The target is a PepSY domain-containing protein from Chryseobacterium.

Target sequence: MITKEQALEIVKQYLQDRKREYISIDEKDEIYYQEQKMINYGKYEDKIRNIFVVTYYLEGYQEPIPQFVIVDAETGEVHCTYTKHGYAEEWEDDDEL

Starting nanobody, numbered sequentially along the chain: QVQLVESGGGMVQPGGSLRLSCAASGFTISKYLMSWVRRAPGKGPEWVSDIEGEDGDTWYADSVKGRFTISRDNAKNTLYLQMNSLKPEDTALYYCARIEISPHYISEHWGQGTQVTVSS

All structures and binding effects described here are computed predictions, and none is a measurement.

In the binder's CDR3, H104 rests against target Y32, while E108 forms a salt bridge with target K37 and hydrogen bonds with N40, Y82 and Y87. Do H104R and E108D together push predicted affinity up or down?

Result: Up, by a wide margin, and this candidate becomes the baseline, from which later candidates are made unless one surpasses it. R104 stays against Y32. D108 keeps the links to K37, N40 and Y82, loses the bond to Y87 and adds a backbone hydrogen bond to N40. Binder W47, I101 and Y105 gain contacts with target G86, K84 and Q34, respectively. The shorter acid may seat the loop more closely, but neither change is tested alone.

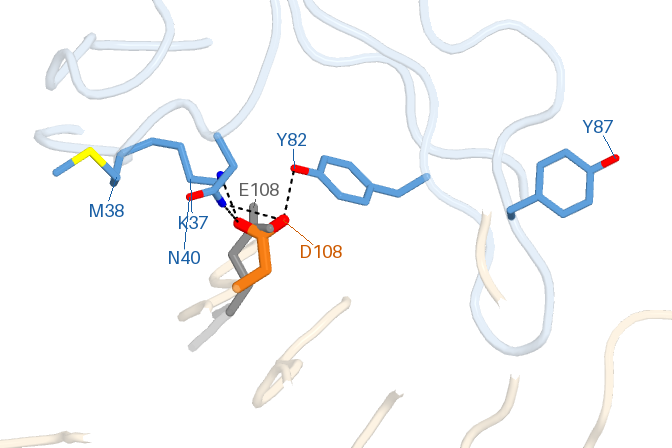
E108D among target K37, M38, N40, Y82 and Y87, with the old side chain gray, the new one orange and target residues blue. These views use one predicted model apiece and draw its polar contacts as dashes; the description keeps to bonds found in a majority of the models.

The binder's D50, in CDR2, hydrogen-bonds to target H85. If D50L is made, does predicted binding suffer?

Result: Yes, severely. The candidate cannot be placed reliably on the target. Leucine is close to aspartate in shape, but its side chain cannot hydrogen-bond, so H85 probably needs a polar partner here.

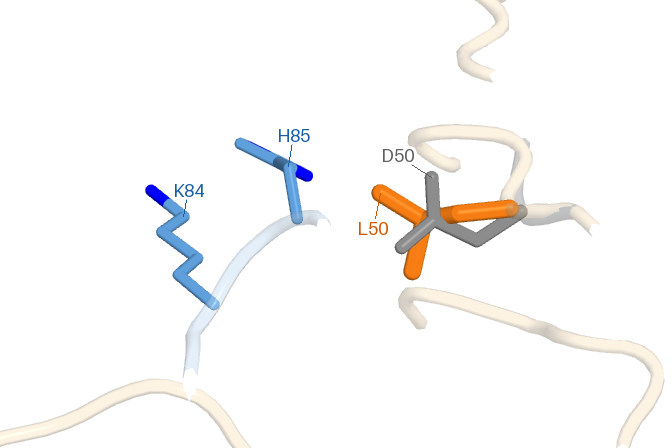
D50L overlaid on the baseline pose, beside target K84 and H85.

S102, in the binder's CDR3, only grazes target V53 and F68. Does S102T hurt or help modelled binding?

Result: It hurts. T102 brushes target Y32 instead, and binder I101 loses contact with target K84, although binder D50 gains packing against target H85. The branched threonine may nudge the loop out of its preferred shape.

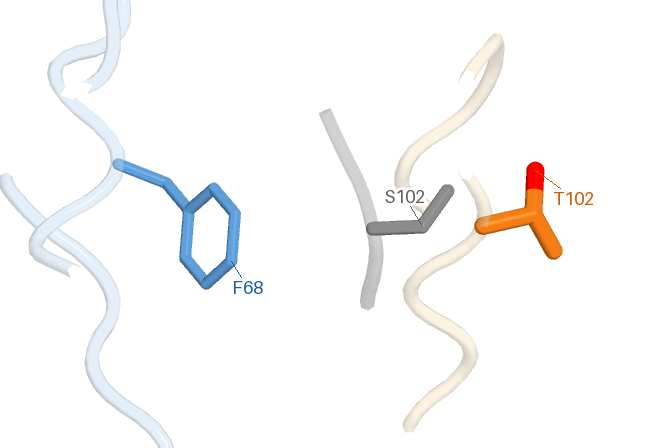
S102T beside target F68.

Binder I101, in CDR3, nestles among target F68, Y82, T83 and K84, and binder D50 bonds to target H85. Would you expect D50L with I101L to raise or lower affinity?

Result: Predicted affinity falls sharply, and no dependable model of the complex emerges. D50L does the same alone, so it could account for the whole loss, and little can be learned here about I101L.

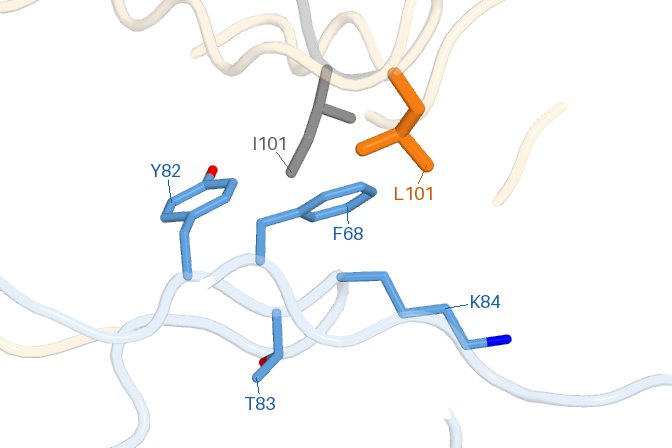
I101L among target F68, Y82, T83 and K84.

The next candidate alters the same I101, in its site by target F68 and Y82, along with binder R104, which lies on target Y32. Would I101E and R104K weaken predicted binding?

Result: Yes, greatly, leaving no trustworthy bound arrangement. Lysine preserves the charge at 104, whereas glutamate brings a charge against aromatic rings, where shedding water is costly. That makes I101E the likelier cause, though the two changes are not separated.

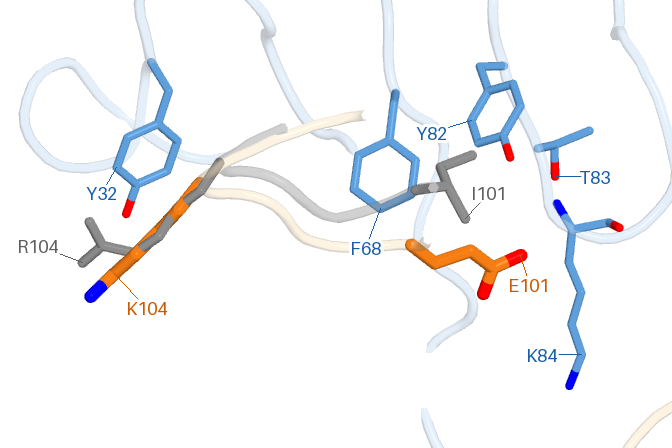
I101E and R104K with target Y32, F68, Y82, T83 and K84.

Y105, in the binder's CDR3, leans on target Q34. Is Y105E a help or a hindrance to computed binding?

Result: A hindrance. E105 makes a salt bridge with target K37, and new hydrogen bonds appear nearby, but the packing on Q34 goes and binder I106 loses touch with target K37 and F68. The new ion pair apparently does not repay the lost packing.

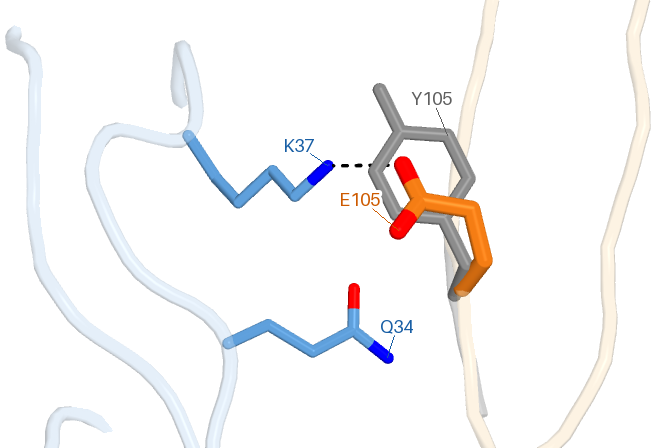
Y105E near target Q34 and K37.

Binder S107, also in CDR3, makes only glancing contact with target K37. Does S107W send predicted affinity up or down?

Result: Steeply down, with no convincing placement on the target. Position 107 lies between binder I106 and D108, both closely engaged with the target, and there is probably no room for tryptophan without dislodging them.

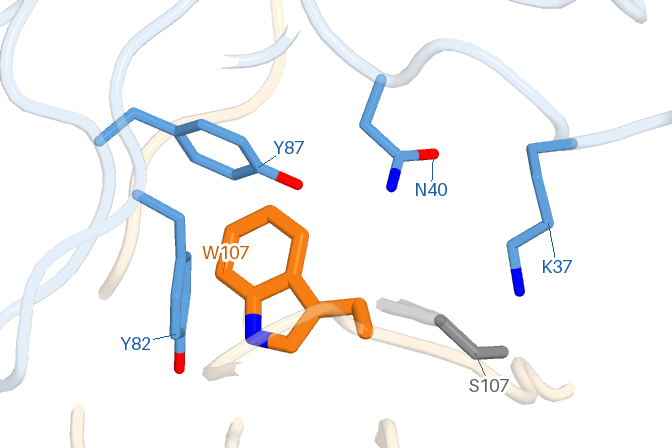
S107W near target K37, N40, Y82 and Y87.

The binder's E54, in CDR2, has no lasting contact with the target, while its Y105 lies on target Q34. If E54D and Y105E are made together, does modelled binding suffer?

Result: Yes, badly. D54 also makes no lasting contact, while E105 again pairs with target K37 and binder I106 loses its contact with that lysine. The drop is larger than with Y105E alone, which points to a cost from E54D that the contacts do not explain.

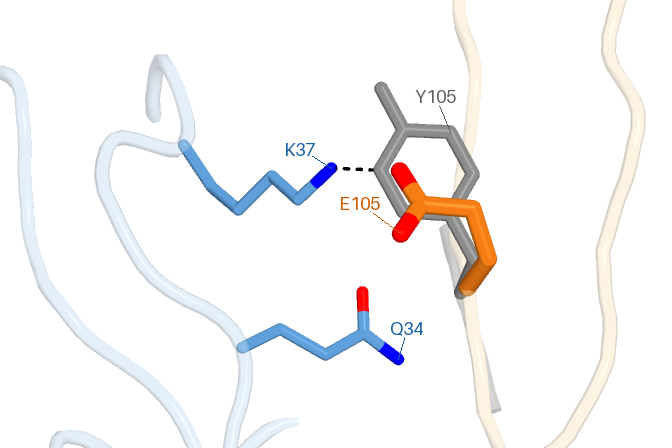
Y105E beside target Q34 and K37.

Binder D108 pairs with target K37, hydrogen-bonds to N40 and Y82, and rests against the Y82 ring. Does D108L help or hurt predicted binding?

Result: It hurts. L108 still lies against Y82, but the salt bridge and hydrogen bonds at this position vanish. New bonds from binder R104 to target Y32 and from the binder's I106 backbone to K37 apparently fall short of replacing them.

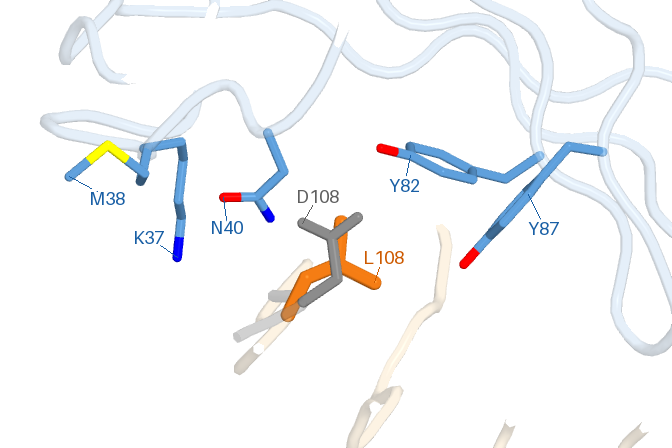
D108L among target K37, M38, N40, Y82 and Y87.

Binder S107 skims target K37, and its neighbor D108 ties together target K37, N40 and Y82. Which way do S107D and D108M move computed affinity?

Result: Far down. M108 retains only the packing against Y82, and D107 finds no stable partner. An acid one position along does not seem to substitute for D108, although the loss cannot be divided between the two changes.

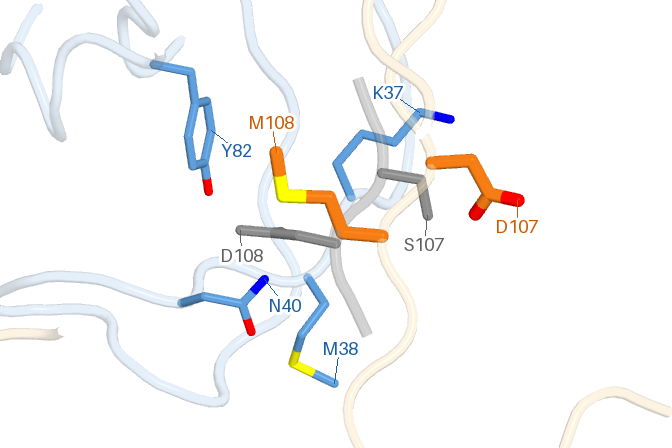
D108M and S107D with target K37, M38, N40 and Y82.

D108Q puts a longer, neutral amide in place of the binder's acid facing target K37, N40 and Y82. Would predicted binding suffer?

Result: Yes. Q108 keeps a hydrogen bond to N40 but loses both K37 and Y82. Polarity alone appears insufficient here, and the negative charge, the short reach of aspartate or both probably matter.

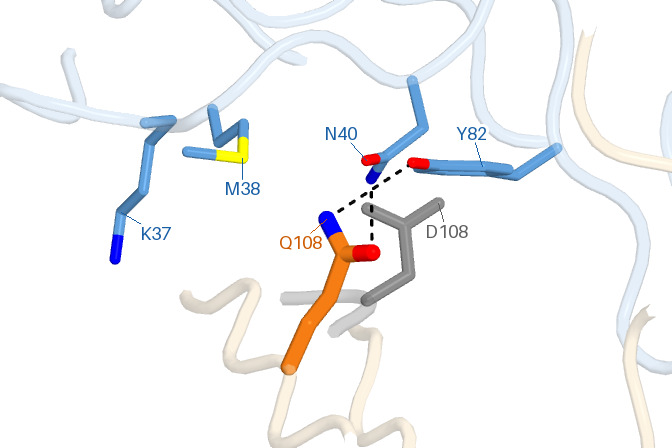
D108Q among target K37, M38, N40 and Y82.

E52, in the binder's CDR2, lightly touches target K84 and H85. Does E52A hurt or help modelled binding?

Result: It hurts. A52 has no consistent contact, and binder W47 and I101 lose their packing on target G86 and K84, respectively. Even without close contact, the glutamate may attract K84 and help hold this target loop against the binder.

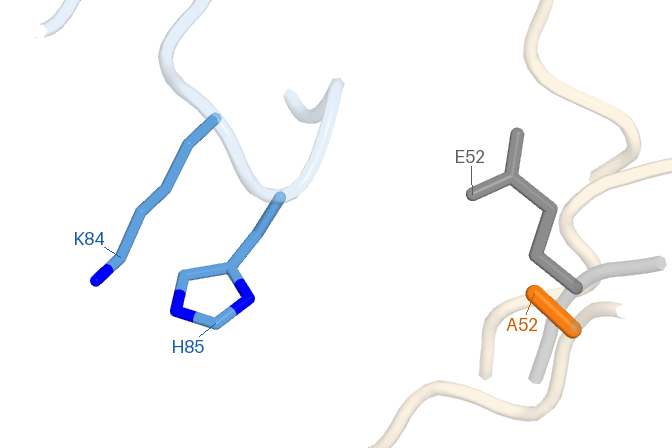
E52A near target K84 and H85.

Binder S102 grazes target V53 and F68, while binder D108 bonds to target K37, N40 and Y82. Do S102T and D108E, which restores the starting residue, raise or lower predicted affinity?

Result: They lower it greatly. T102 just reaches F68. E108 keeps the salt bridge and side-chain hydrogen bonds but lacks the backbone bond to N40, and binder I106 comes away from F68. The loss exceeds that from S102T alone, suggesting that the shorter acid fits better at 108.

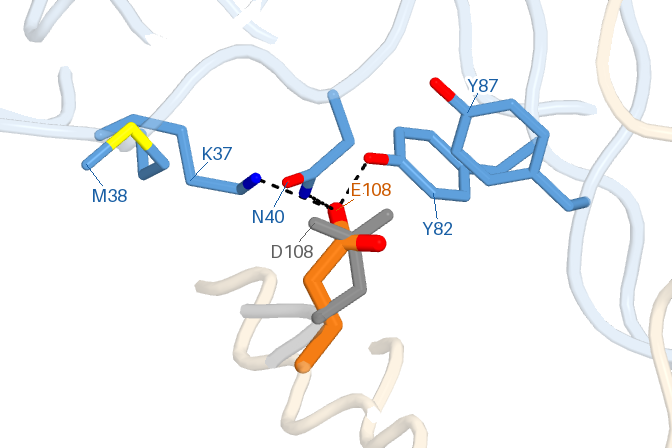
D108E among target K37, M38, N40, Y82 and Y87.

The binder's R104 and Y105 rest on target Y32 and Q34, respectively. Would R104Y with Y105F weaken computed binding?

Result: Yes. Both new rings keep those partners. Elsewhere, binder I99 and I101 take over from W47 against target G86, and I101 leaves target K84. The binder may sit a little differently, but the contacts do not clearly explain the loss or assign it to either change.

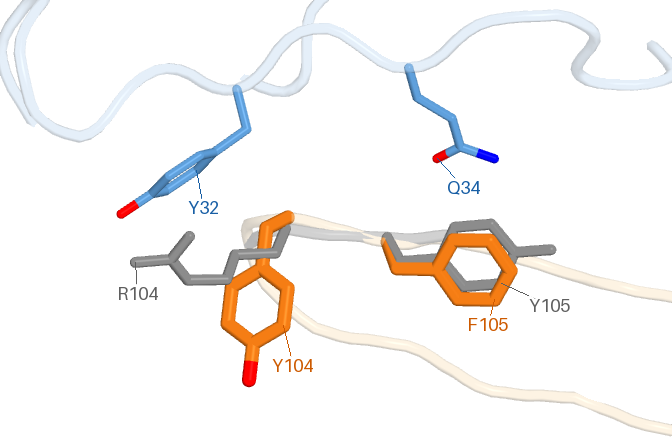
R104Y and Y105F beside target Y32 and Q34.

Binder I101 sits among target F68, Y82, T83 and K84, with binder R104 against target Y32. Do I101N and R104V help or hurt predicted binding?

Result: They hurt severely, and no reliable complex is found. As with I101E, a polar side chain in a largely aromatic site is the natural suspect, but again a change at 104 comes with it.

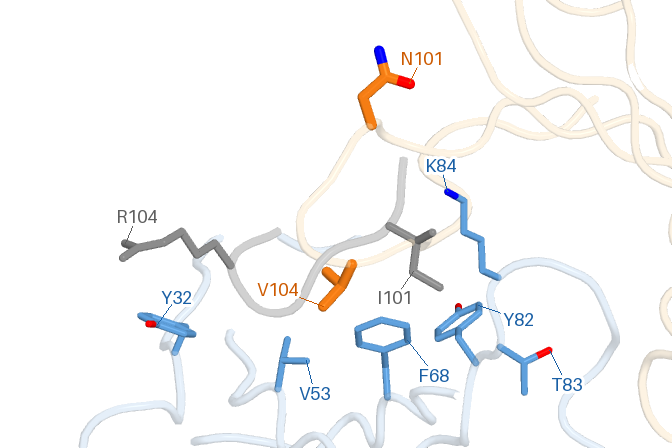
R104V and I101N overlaid on the baseline pose, with target Y32, V53, F68, Y82, T83 and K84.

Y105T exchanges the binder's ring on target Q34 for a small, branched side chain. Does modelled affinity go up or down?

Result: Down. T105 scarcely reaches Q34, and binder D108 loses its backbone hydrogen bond to target N40. Together with Y105E, this suggests that a broad ring against Q34 helps to steady the loop.

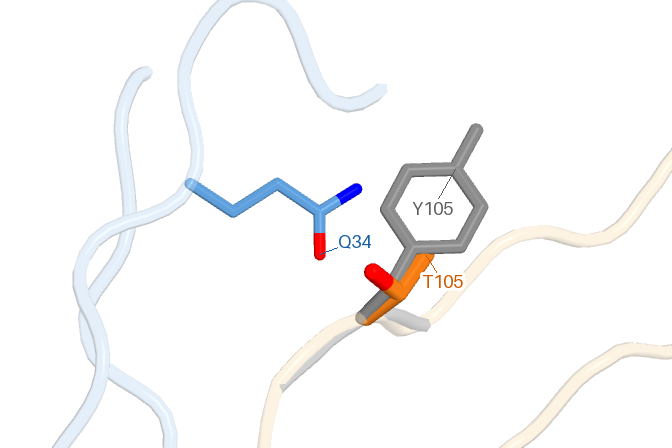
Y105T beside target Q34.

L33, in the binder's CDR1, has marginal contact with target K84 and H85. If L33Y is made, does predicted binding suffer?

Result: Yes. Y33 makes no lasting contact. Binder W47 and D50 gain interactions with H85, but W47 parts from target G86 and binder I101 from K84. The larger ring may disturb how its neighbors meet this target loop.

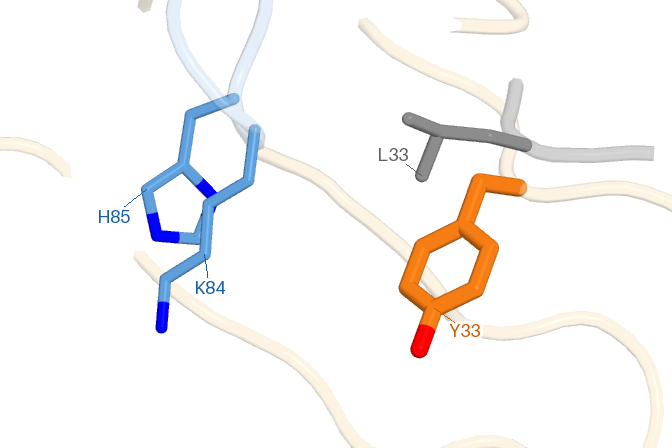
L33Y near target K84 and H85.

Binder E52 brushes target K84 and H85, and binder R104 lies along target Y32. Do E52D and R104V hurt or help computed binding?

Result: They hurt. V104 still meets Y32, but D52 has no regular partner, and the contacts lost with E52A are lost again. The shorter acid may not reach K84, though either change could be responsible. Because a complex is still modelled with R104V, I101N looks more likely to have caused the earlier collapse.

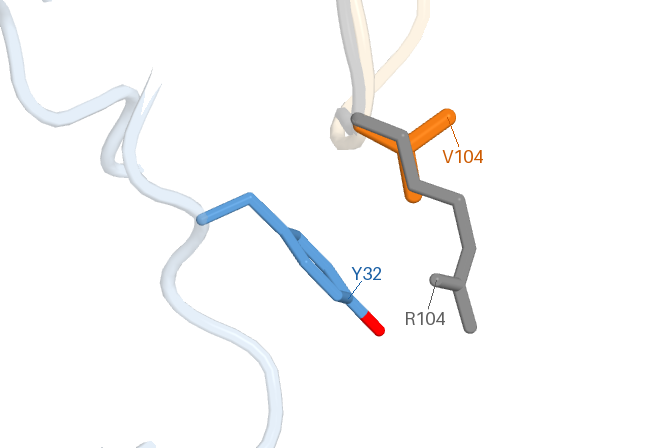
R104V beside target Y32.

I101L, on its own, moves the branch point of the binder's side chain among target F68, Y82, T83 and K84. Does it push predicted affinity up or down?

Result: Up, and this candidate becomes the baseline. L101 keeps the same partners. Binder V37 now meets target Y87, and binder D50 adds packing on target H85 and a hydrogen bond to its backbone. Leucine is similarly hydrophobic, and its shape may let the surfaces settle together better. Its earlier pairing with D50L concealed this benefit.

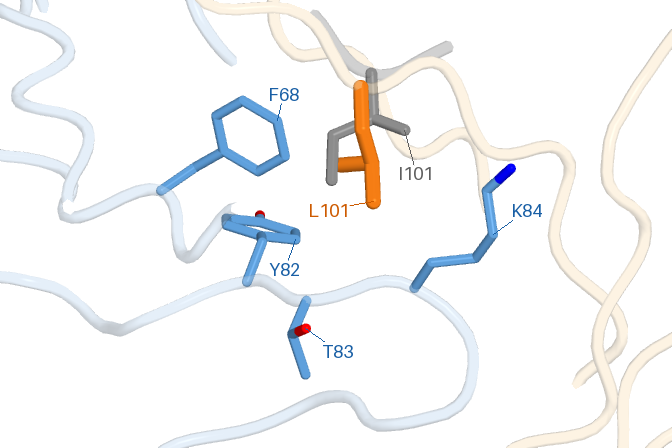
I101L among target F68, Y82, T83 and K84.

The best design overall carries I101L, H104R and E108D, and is predicted to bind far better than the starting nanobody.

Final sequence: QVQLVESGGGMVQPGGSLRLSCAASGFTISKYLMSWVRRAPGKGPEWVSDIEGEDGDTWYADSVKGRFTISRDNAKNTLYLQMNSLKPEDTALYYCARIELSPRYISDHWGQGTQVTVSS

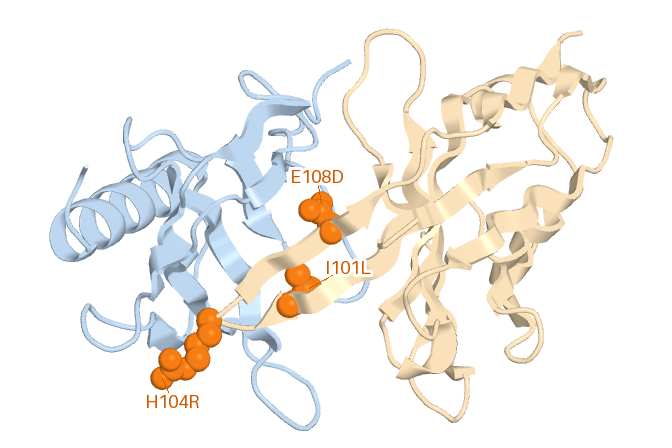
The final complex, with the target pale blue, the binder pale orange and the side chains that differ from the start shown as orange spheres.

The predictions favor a binder whose CDR3 lays nonpolar side chains over target F68 and Y82. Leucine does better than isoleucine at binder position 101, with P103 and I106 completing the patch. Beside it, the preferred residue at 108 is aspartate, whose short, charged side chain links target K37, N40 and Y82. The best model also has arginine at 104 against target Y32, although its contribution is never isolated, and tyrosine at 105 against target Q34.

Around target K84 and H85, the predictions favor keeping the CDR2 acids. In the final model, binder D50 hydrogen-bonds to H85 and binder E52 forms a salt bridge with K84, while the binder's W47 and W59 flank the histidine. Framework residues V37, R39, P45 and W110 extend the interface to target Y87, E45, Y41 and N40, respectively.

The predictions argue against a nonpolar residue at binder position 50, an uncharged one at 108, extra bulk at 33, 102 or 107, loss of the ring at 105 and, probably, a polar side chain at 101. They also caution against trading established packing for a new salt bridge, or assuming that a residue with little target contact is free to change.